An arginine reaches out from a strand of the target, offering a binder both a positive charge and a backbone to hydrogen-bond with. The target is a phospholipase from Actinomycetes, possibly just one domain of it, and the binder is a nanobody.

Target sequence: MTEHHHHYGTSEPGSVILELGEGIGALVLDAPPDLAGQEIEISPSEGGPRTHSMVRERHTGVRTVYAAVYPVLAAGDYVVWRQDGSQAGQVTIRGGQASRFRWPEVTPAGLA

Starting nanobody: QVQLVESGGGLVQAGDSLRLSCAASGRPLRFLMVGWFRQAPGKERERVASILVQLDVIDYADSVKGRFTISRDNAKRTLYLQMNTLKPEDTAVYYCAAIRGSTGTYWGQGTQVTVSS

This is the structural model for those sequences.
Amino acid sequence: MTEHHHHYGTSEPGSVILELGEGIGALVLDAPPDLAGQEIEISPSEGGPRTHSMVRERHTGVRTVYAAVYPVLAAGDYVVWRQDGSQAGQVTIRGGQASRFRWPEVTPAGLA
Amino acid sequence: QVQLVESGGGLVQAGDSLRLSCAASGRPLRFLMVGWFRQAPGKERERVASILVQLDVIDYADSVKGRFTISRDNAKRTLYLQMNTLKPEDTAVYYCAAIRGSTGTYWGQGTQVTVSS
Repeated sequence: MTEHHHHYGTSEPGSVILELGEGIGALVLDAPPDLAGQEIEISPSEGGPRTHSMVRERHTGVRTVYAAVYPVLAAGDYVVWRQDGSQAGQVTIRGGQASRFRWPEVTPAGLA
Repeated sequence: QVQLVESGGGLVQAGDSLRLSCAASGRPLRFLMVGWFRQAPGKERERVASILVQLDVIDYADSVKGRFTISRDNAKRTLYLQMNTLKPEDTAVYYCAAIRGSTGTYWGQGTQVTVSS
């Protein structure tokens, strides 16, 4: 999709491919278990196509969590979308960093 | 400078297993992601398996989930890809990659995996 790259794929082994612009980051989107198996869409805040990742059970050492992972994102600001099309929130992706977004929880009515 | 060297490729039959290794040498840099990519003739390079290094989060492409396992040995500076139940569709040149994200990406030279029926 992007047209930001030069100097890639054509050189000797071990070649470095430089990303133009603000770099590449990743997003780990933490979700409640009831979203497992659902695709969560995100898109650049300034506009552009949506991308998605599925919420999956993941093991991080001794813990089990549910998360969607976007391992390669152009740096920038993103909107995280709910299934009904409303915004769940926003997150900034910085080059060289894995950012986290916690799915907003609904406050339970009364004591559960 | 960082140099990545893949090994372990070869010709195998469908259903076989193969283990790829990727040894890193040079400066001990911190990376955003390390992973395996593959490219079949006439196709774009695709991500197969990756580890977000700082969070230790592993992710697989749907086409290999359940069959391939990525792992690493930090003391040996080595990344592995265990490939089980290989299919002809897995035939490709496999590359390891280390992505800085703030600067460029380091790639190995690639190792050929060919799976015959």

All structures and shifts in binding here come from computation, not measurement. Residues are numbered sequentially along each chain, not by an antibody scheme. Each variant is made from and compared with the current lead, initially the starting nanobody.

## Variant 1: R100L

Problem: Arg100, in the binder's CDR3, only grazes target Gly96. Is R100L a neutral change for binding?

Solution: Yes, it is predicted to be about neutral, and the current lead stays. The variant has no reliable pose, but the result suggests the arginine contributes little.

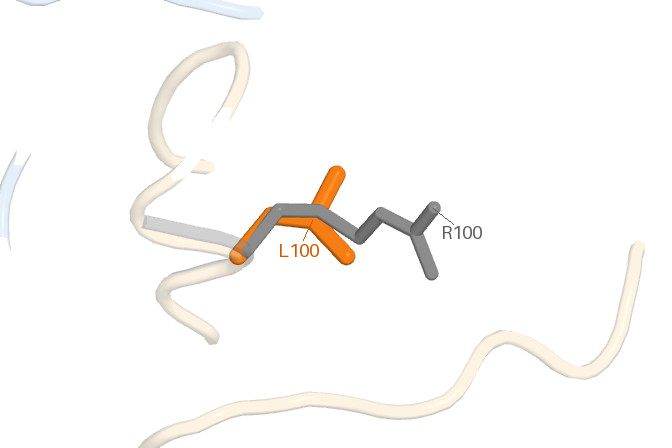
R100L, with the old side chain gray and the new one orange; target residues, blue in other close-ups, are too distant to draw. The close-ups each come from a single predicted structure, whose polar contacts are dashed; the text counts only contacts that most of the models share.

## Variant 2: L32H and L55E

Problem: Binder Leu32 in CDR1 rests against target Gly25, Gly96, Gln97 and Ala98, while Leu55 in CDR2 brushes target Val28, Ala98 and Arg100. Do L32H and L55E make a weaker or stronger partner?

Solution: Weaker, the prediction says, so neither is kept. No dependable pose emerges. Both changes put polar groups near largely nonpolar surface, and either could be responsible.

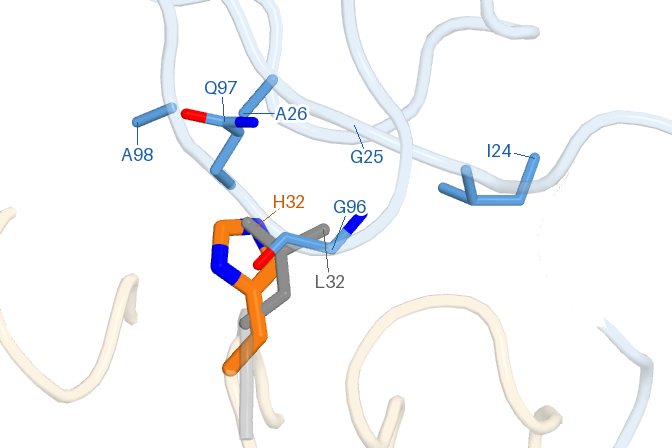
L32H beside target Gly25, Gly96, Gln97 and Ala98.

## Variant 3: L55Q and G101W

Problem: Binder Leu55 skims target Val28, Ala98 and Arg100, and Gly101 in CDR3 hydrogen-bonds to target Ile24, backbone to backbone. Do L55Q and G101W affect binding?

Solution: They seem to: predicted binding weakens, and both are dropped. The new contacts are uncertain. Tryptophan may crowd the backbone bond, though its effect cannot be separated from the glutamine's.

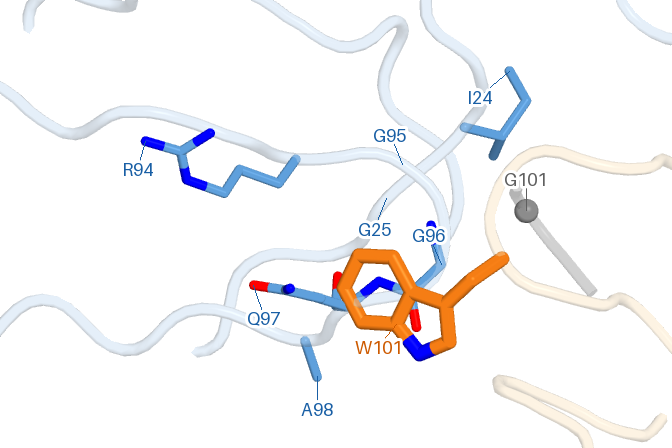
G101W laid onto the earlier pose, near target Ile24, Gly25, Gly95 and Gly96.

## Variant 4: L52F

Problem: Binder Leu52 in CDR2 sits against target Ala26. With L52F, would the binder hold on more firmly?

Solution: No, it is expected to hold less firmly, so leucine stays. The ring cannot be placed with confidence, but it may be too bulky for this spot on the strand.

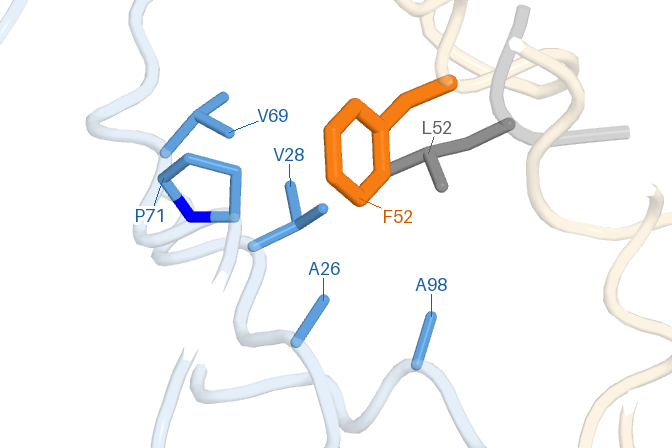
L52F among target Ala26, Val28, Val69, Pro71 and Ala98.

## Variant 5: Y106F

Problem: Binder Tyr106 in CDR3 leans on target Val16. How does Y106F alter the interaction?

Solution: It leaves the computed interaction about the same and is not adopted. Although the pose is unsettled, the tyrosine's hydroxyl appears dispensable.

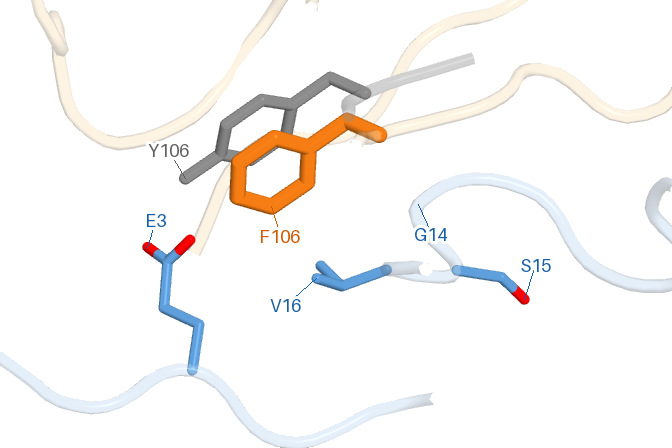
Y106F near target Gly14, Ser15 and Val16.

## Variant 6: L32V

Problem: Binder Leu32 covers target Gly25 and Gly96 through Ala98. What do you predict L32V does to complex formation?

Solution: Complex formation is predicted to be disfavoured, and the change is discarded. There is no trustworthy pose. Valine is still hydrophobic but shorter, so reach probably matters here.

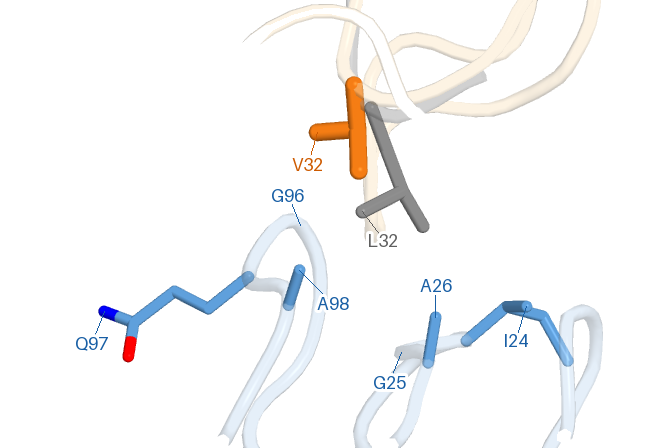
L32V laid onto the earlier pose, with target Gly25, Gly96, Gln97 and Ala98.

## Variant 7: Y106L

Problem: Return to binder Tyr106, lying against target Val16. Is Y106L neutral for binding?

Solution: No, it is predicted to be detrimental, so tyrosine remains. Leucine's contacts are unresolved. Since phenylalanine is tolerated, the flat aromatic ring may be what counts.

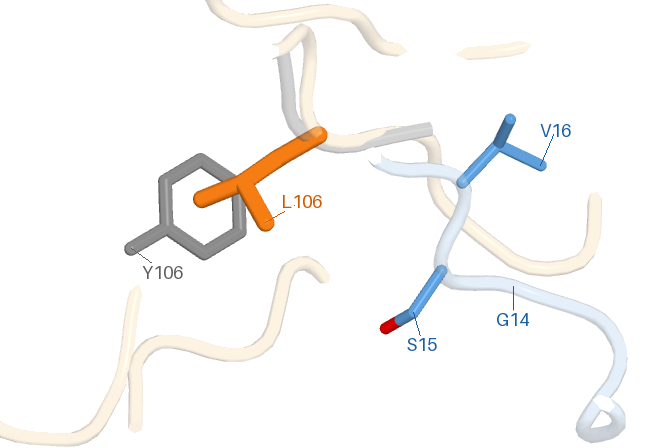
Y106L beside target Gly14, Ser15 and Val16.

## Variant 8: G101S

Problem: Binder Gly101 shares a backbone hydrogen bond with target Ile24. Is the G101S variant a weaker or stronger partner?

Solution: Weaker, as modelled, and glycine stays. No clear pose results. Glycine allows close approach and unusual backbone angles, and even a small side chain may interfere with either.

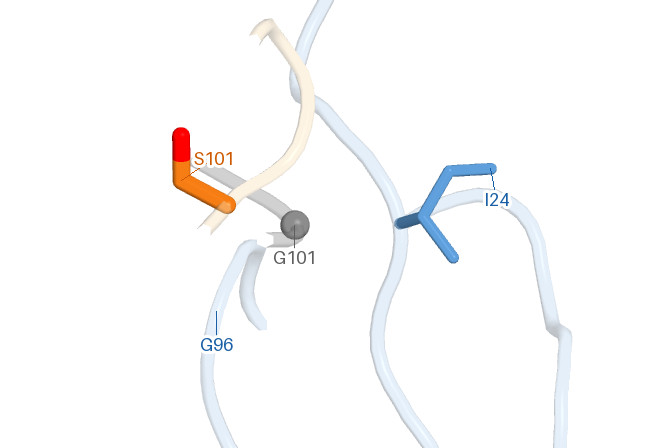
G101S laid onto the earlier pose, with target Ile24 and Gly96.

## Variant 9: G101L and T103Q

Problem: In the binder's CDR3, Gly101 bonds to the backbone of target Ile24, and Thr103 just reaches target Glu19. Do G101L and T103Q affect binding?

Solution: Apparently so: computed binding weakens, and neither carries forward. The geometry is uncertain. Losing glycine is a plausible cause, given G101S, but this pair alone cannot establish that.

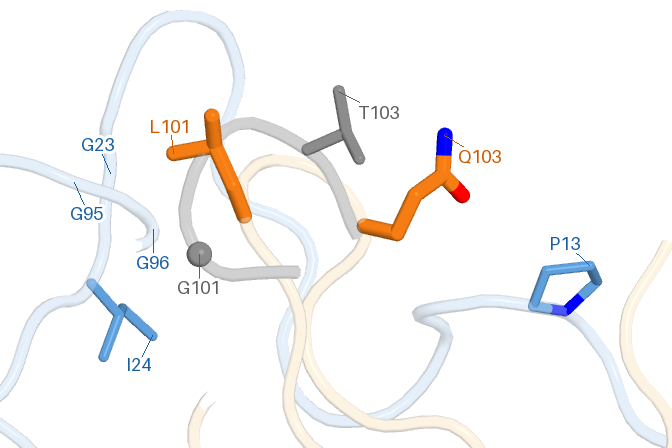
G101L and T103Q with target Pro13, Gly23, Ile24, Gly95 and Gly96.

## Variant 10: R100Y

Problem: Binder Arg100 makes only glancing contact with target Gly96. Would R100Y give a firmer hold?

Solution: No, the predicted hold is about as firm as before, and the current lead stands. The tyrosine finds no steady partner, and the pose shifts. Binder Leu32 gains target Ala26, while binder Leu52 meets target Ala98 and binder Gln54 hydrogen-bonds to that alanine's backbone. Binder Thr105 and Trp107 lose their backbone bonds to target Ile17 and Gly14, and binder Gln109 leaves target Pro13. Gains and losses may cancel.

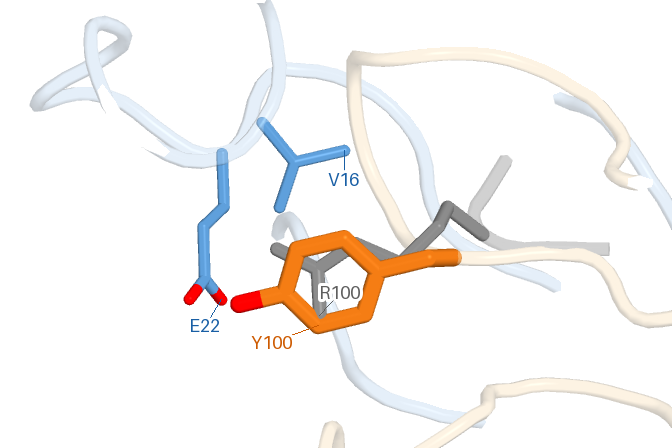
R100Y, with the old binder laid onto the new pose, near target Val16 and Glu22.

## Variant 11: S102R

Problem: Binder Ser102 in CDR3 lightly touches target Gly95 and Gly96. How does S102R alter the interaction?

Solution: The predicted interaction is diminished, and the change is dropped. Arginine's placement is unclear, but a long, charged side chain probably suits this glycine loop poorly.

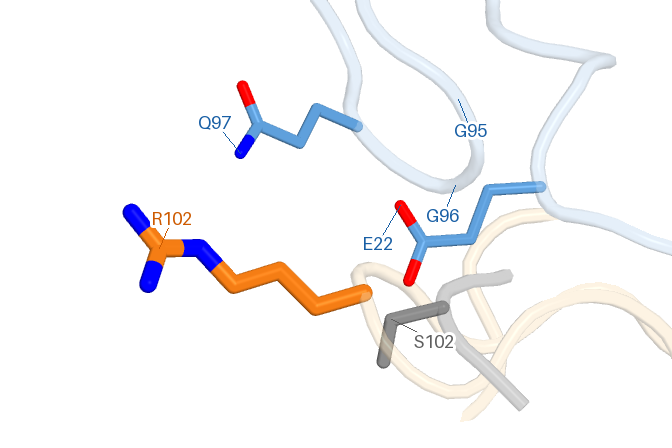
S102R near target Glu22, Gly95, Gly96 and Gln97.

## Variant 12: G101L

Problem: Binder Gly101 pairs with the backbone of target Ile24. What should G101L alone do to complex formation?

Solution: Complex formation is predicted to be disfavoured, so glycine is retained. The pose is again doubtful, but leucine is costly without T103Q, supporting the idea that side chains fit badly here.

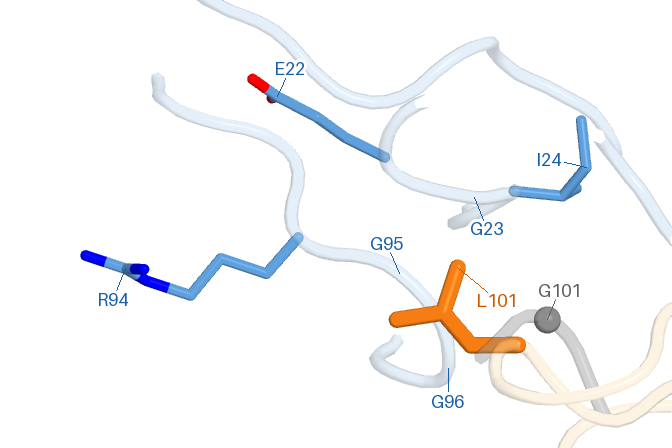
G101L laid onto the earlier pose, near target Gly23, Ile24, Gly95 and Gly96.

## Variant 13: L32R

Problem: Binder Leu32 nestles against target Gly25, Gly96, Gln97 and Ala98. Is L32R a neutral change?

Solution: No, it is computed to be detrimental and is set aside. Without a reliable pose, we can only infer that this uncharged patch poorly accommodates a long, charged side chain.

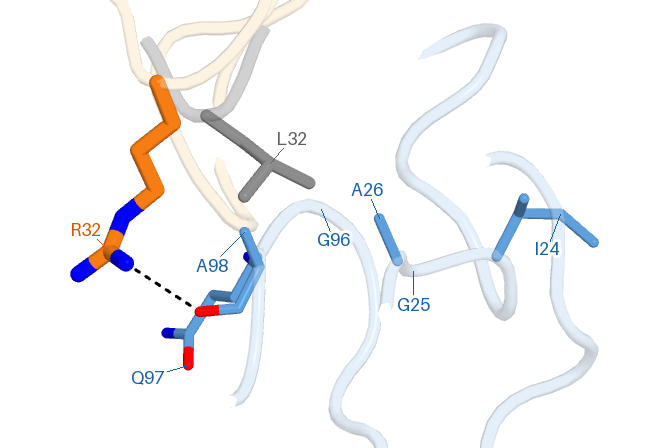
L32R with target Gly25, Gly96, Gln97 and Ala98.

## Variant 14: D59Q

Problem: Binder Asp59 in CDR2 forms a salt bridge with target Arg58, the arginine we began with. Does D59Q make a weaker or stronger partner?

Solution: Weaker, by prediction, so aspartate stays. The new contacts are unknown, but neutral glutamine cannot form a salt bridge, which likely explains the loss.

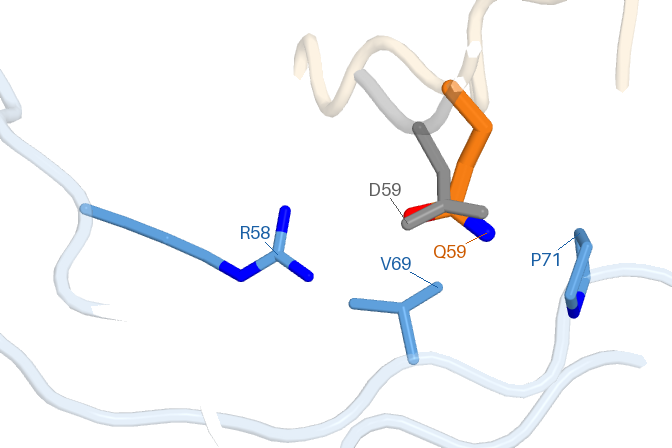
D59Q near target Arg58, Val69 and Pro71.

## Variant 15: D59N and R100I

Problem: Binder Asp59 pairs with target Arg58, and binder Arg100 grazes target Gly96. Do D59N and R100I affect binding?

Solution: They appear to: modelled binding weakens, and both are discarded. No firm pose emerges. Asparagine keeps aspartate's size without its charge, and other replacements of binder Arg100 are tolerated, so suspicion falls on D59N, though it is not isolated.

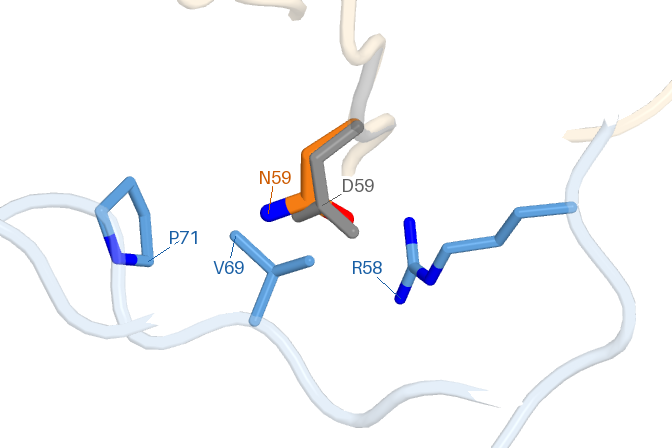
D59N laid onto the earlier pose, with target Arg58, Val69 and Pro71.

## Variant 16: S102T

Problem: Binder Ser102 hardly meets target Gly95 and Gly96. With S102T, would the binder hold on more firmly?

Solution: Yes, a firmer hold is predicted, and this becomes the current lead. Thr102 settles against target Gly95. Binder Leu32 gains target Ile24, and binder Gln54 hydrogen-bonds to the backbones of target Gly96 and Ala98, although binder Trp107 stops packing against target Ile17. Threonine's extra methyl probably fills a small gap beside the glycine loop.

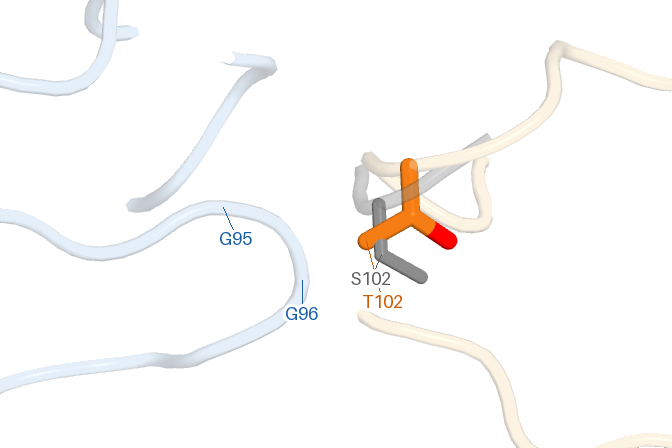
S102T beside target Gly95 and Gly96.

## Variant 17: L32Y

Problem: Binder Leu32 now contacts target Ile24, Gly25, Gly96, Gln97 and Ala98. How does L32Y alter the interaction?

Solution: The computed interaction is greatly diminished, so the current lead keeps leucine. Tyrosine has no dependable placement and may be too large. With valine and arginine also faring worse, this patch seems to select for both size and hydrophobicity.

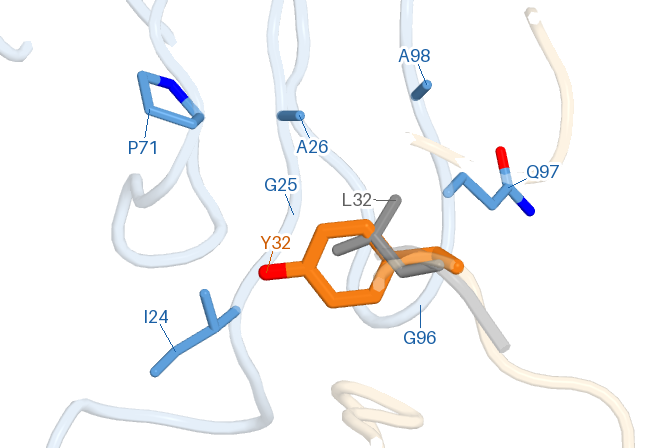
L32Y among target Ile24, Gly25, Gly96, Gln97 and Ala98.

## Variant 18: S50Y

Problem: Binder Ser50 in CDR2 has only a faint contact with target Pro71. What do you predict S50Y does to complex formation?

Solution: Complex formation is predicted to be strongly favoured, and S50Y joins S102T in the current lead. Tyr50 lies against target Val69 and Pro71, the pose shifts, and binder Met33 also meets that proline. Aromatic rings stack well on proline, and this one probably covers nonpolar surface that serine leaves open.

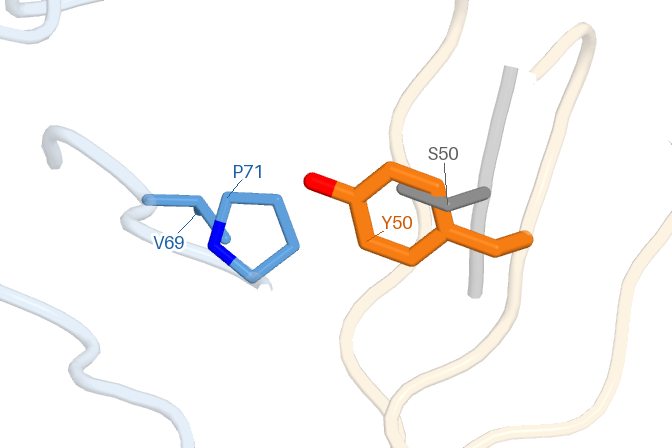
S50Y beside target Val69 and Pro71.

## Variant 19: I58E and T105D

Problem: Binder Ile58 in CDR2 hydrogen-bonds through its backbone to target Arg58, while Thr105 in CDR3 now has no steady target contact. Are I58E and T105D together neutral for binding?

Solution: No, they are predicted to be beneficial, and both are kept. The pose shifts, but Glu58 retains the backbone bond and Asp105 finds no lasting partner, so these contacts do not explain the gain. Added negative charge may complement target Arg56 and Arg58, but neither change can be credited alone.

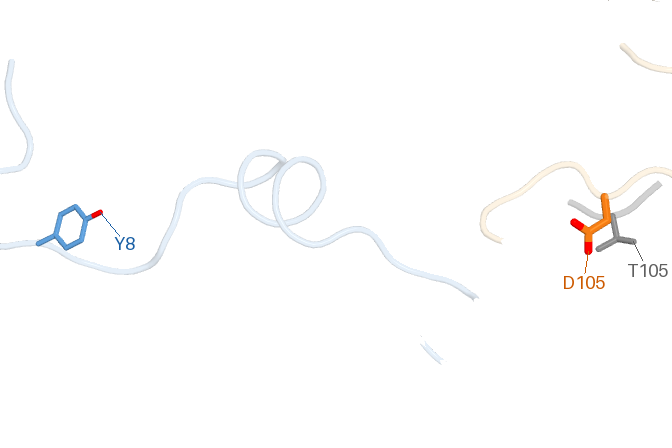
T105D with target Tyr8.

## What this target wants

The best design overall carries S50Y, I58E, S102T and T105D. It is predicted to bind far better than the start, and its interface is modelled with confidence.

Final nanobody: QVQLVESGGGLVQAGDSLRLSCAASGRPLRFLMVGWFRQAPGKERERVAYILVQLDVEDYADSVKGRFTISRDNAKRTLYLQMNTLKPEDTAVYYCAAIRGTTGDYWGQGTQVTVSS

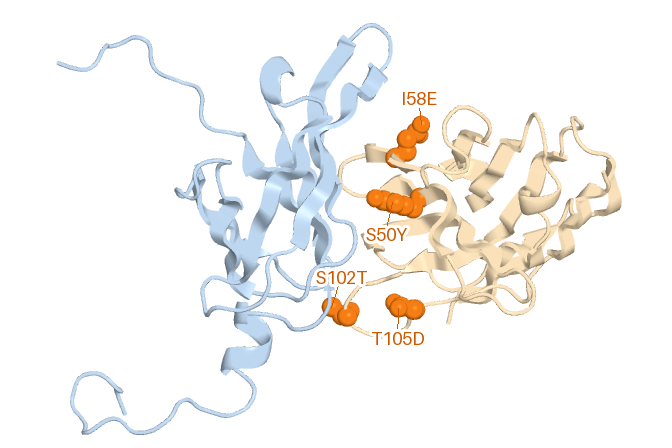
The whole final complex, with the target pale blue, the binder pale orange and side chains that differ from the start as orange spheres.

The predictions favour a close fit around target Ile24, Gly25 and Gly95 through Ala98. On the binder, that means leucine at 32, glycine at 101 and a compact threonine at 102, with Gln54 hydrogen-bonding to the target's backbone.

They also favour covering the neighbouring nonpolar surface. Binder Tyr50 lies on target Val69 and Pro71, with binder Met33 and Arg47 sharing the proline, while binder Leu52, Leu55 and Val57 cover the patch formed by target Ala26, Val28 and Ala98. Target Arg58 and Arg56 take acidic partners in binder Asp59 and Asp62, and binder Glu58 and Asp105 are supported only as a pair.

On the binder, the predictions argue against replacing Leu32, adding a side chain at 101, putting phenylalanine at 52 or arginine at 102, and neutralising Asp59. In the starting design, position 100 tolerates leucine or tyrosine, while position 106 fares better with an aromatic ring than with leucine.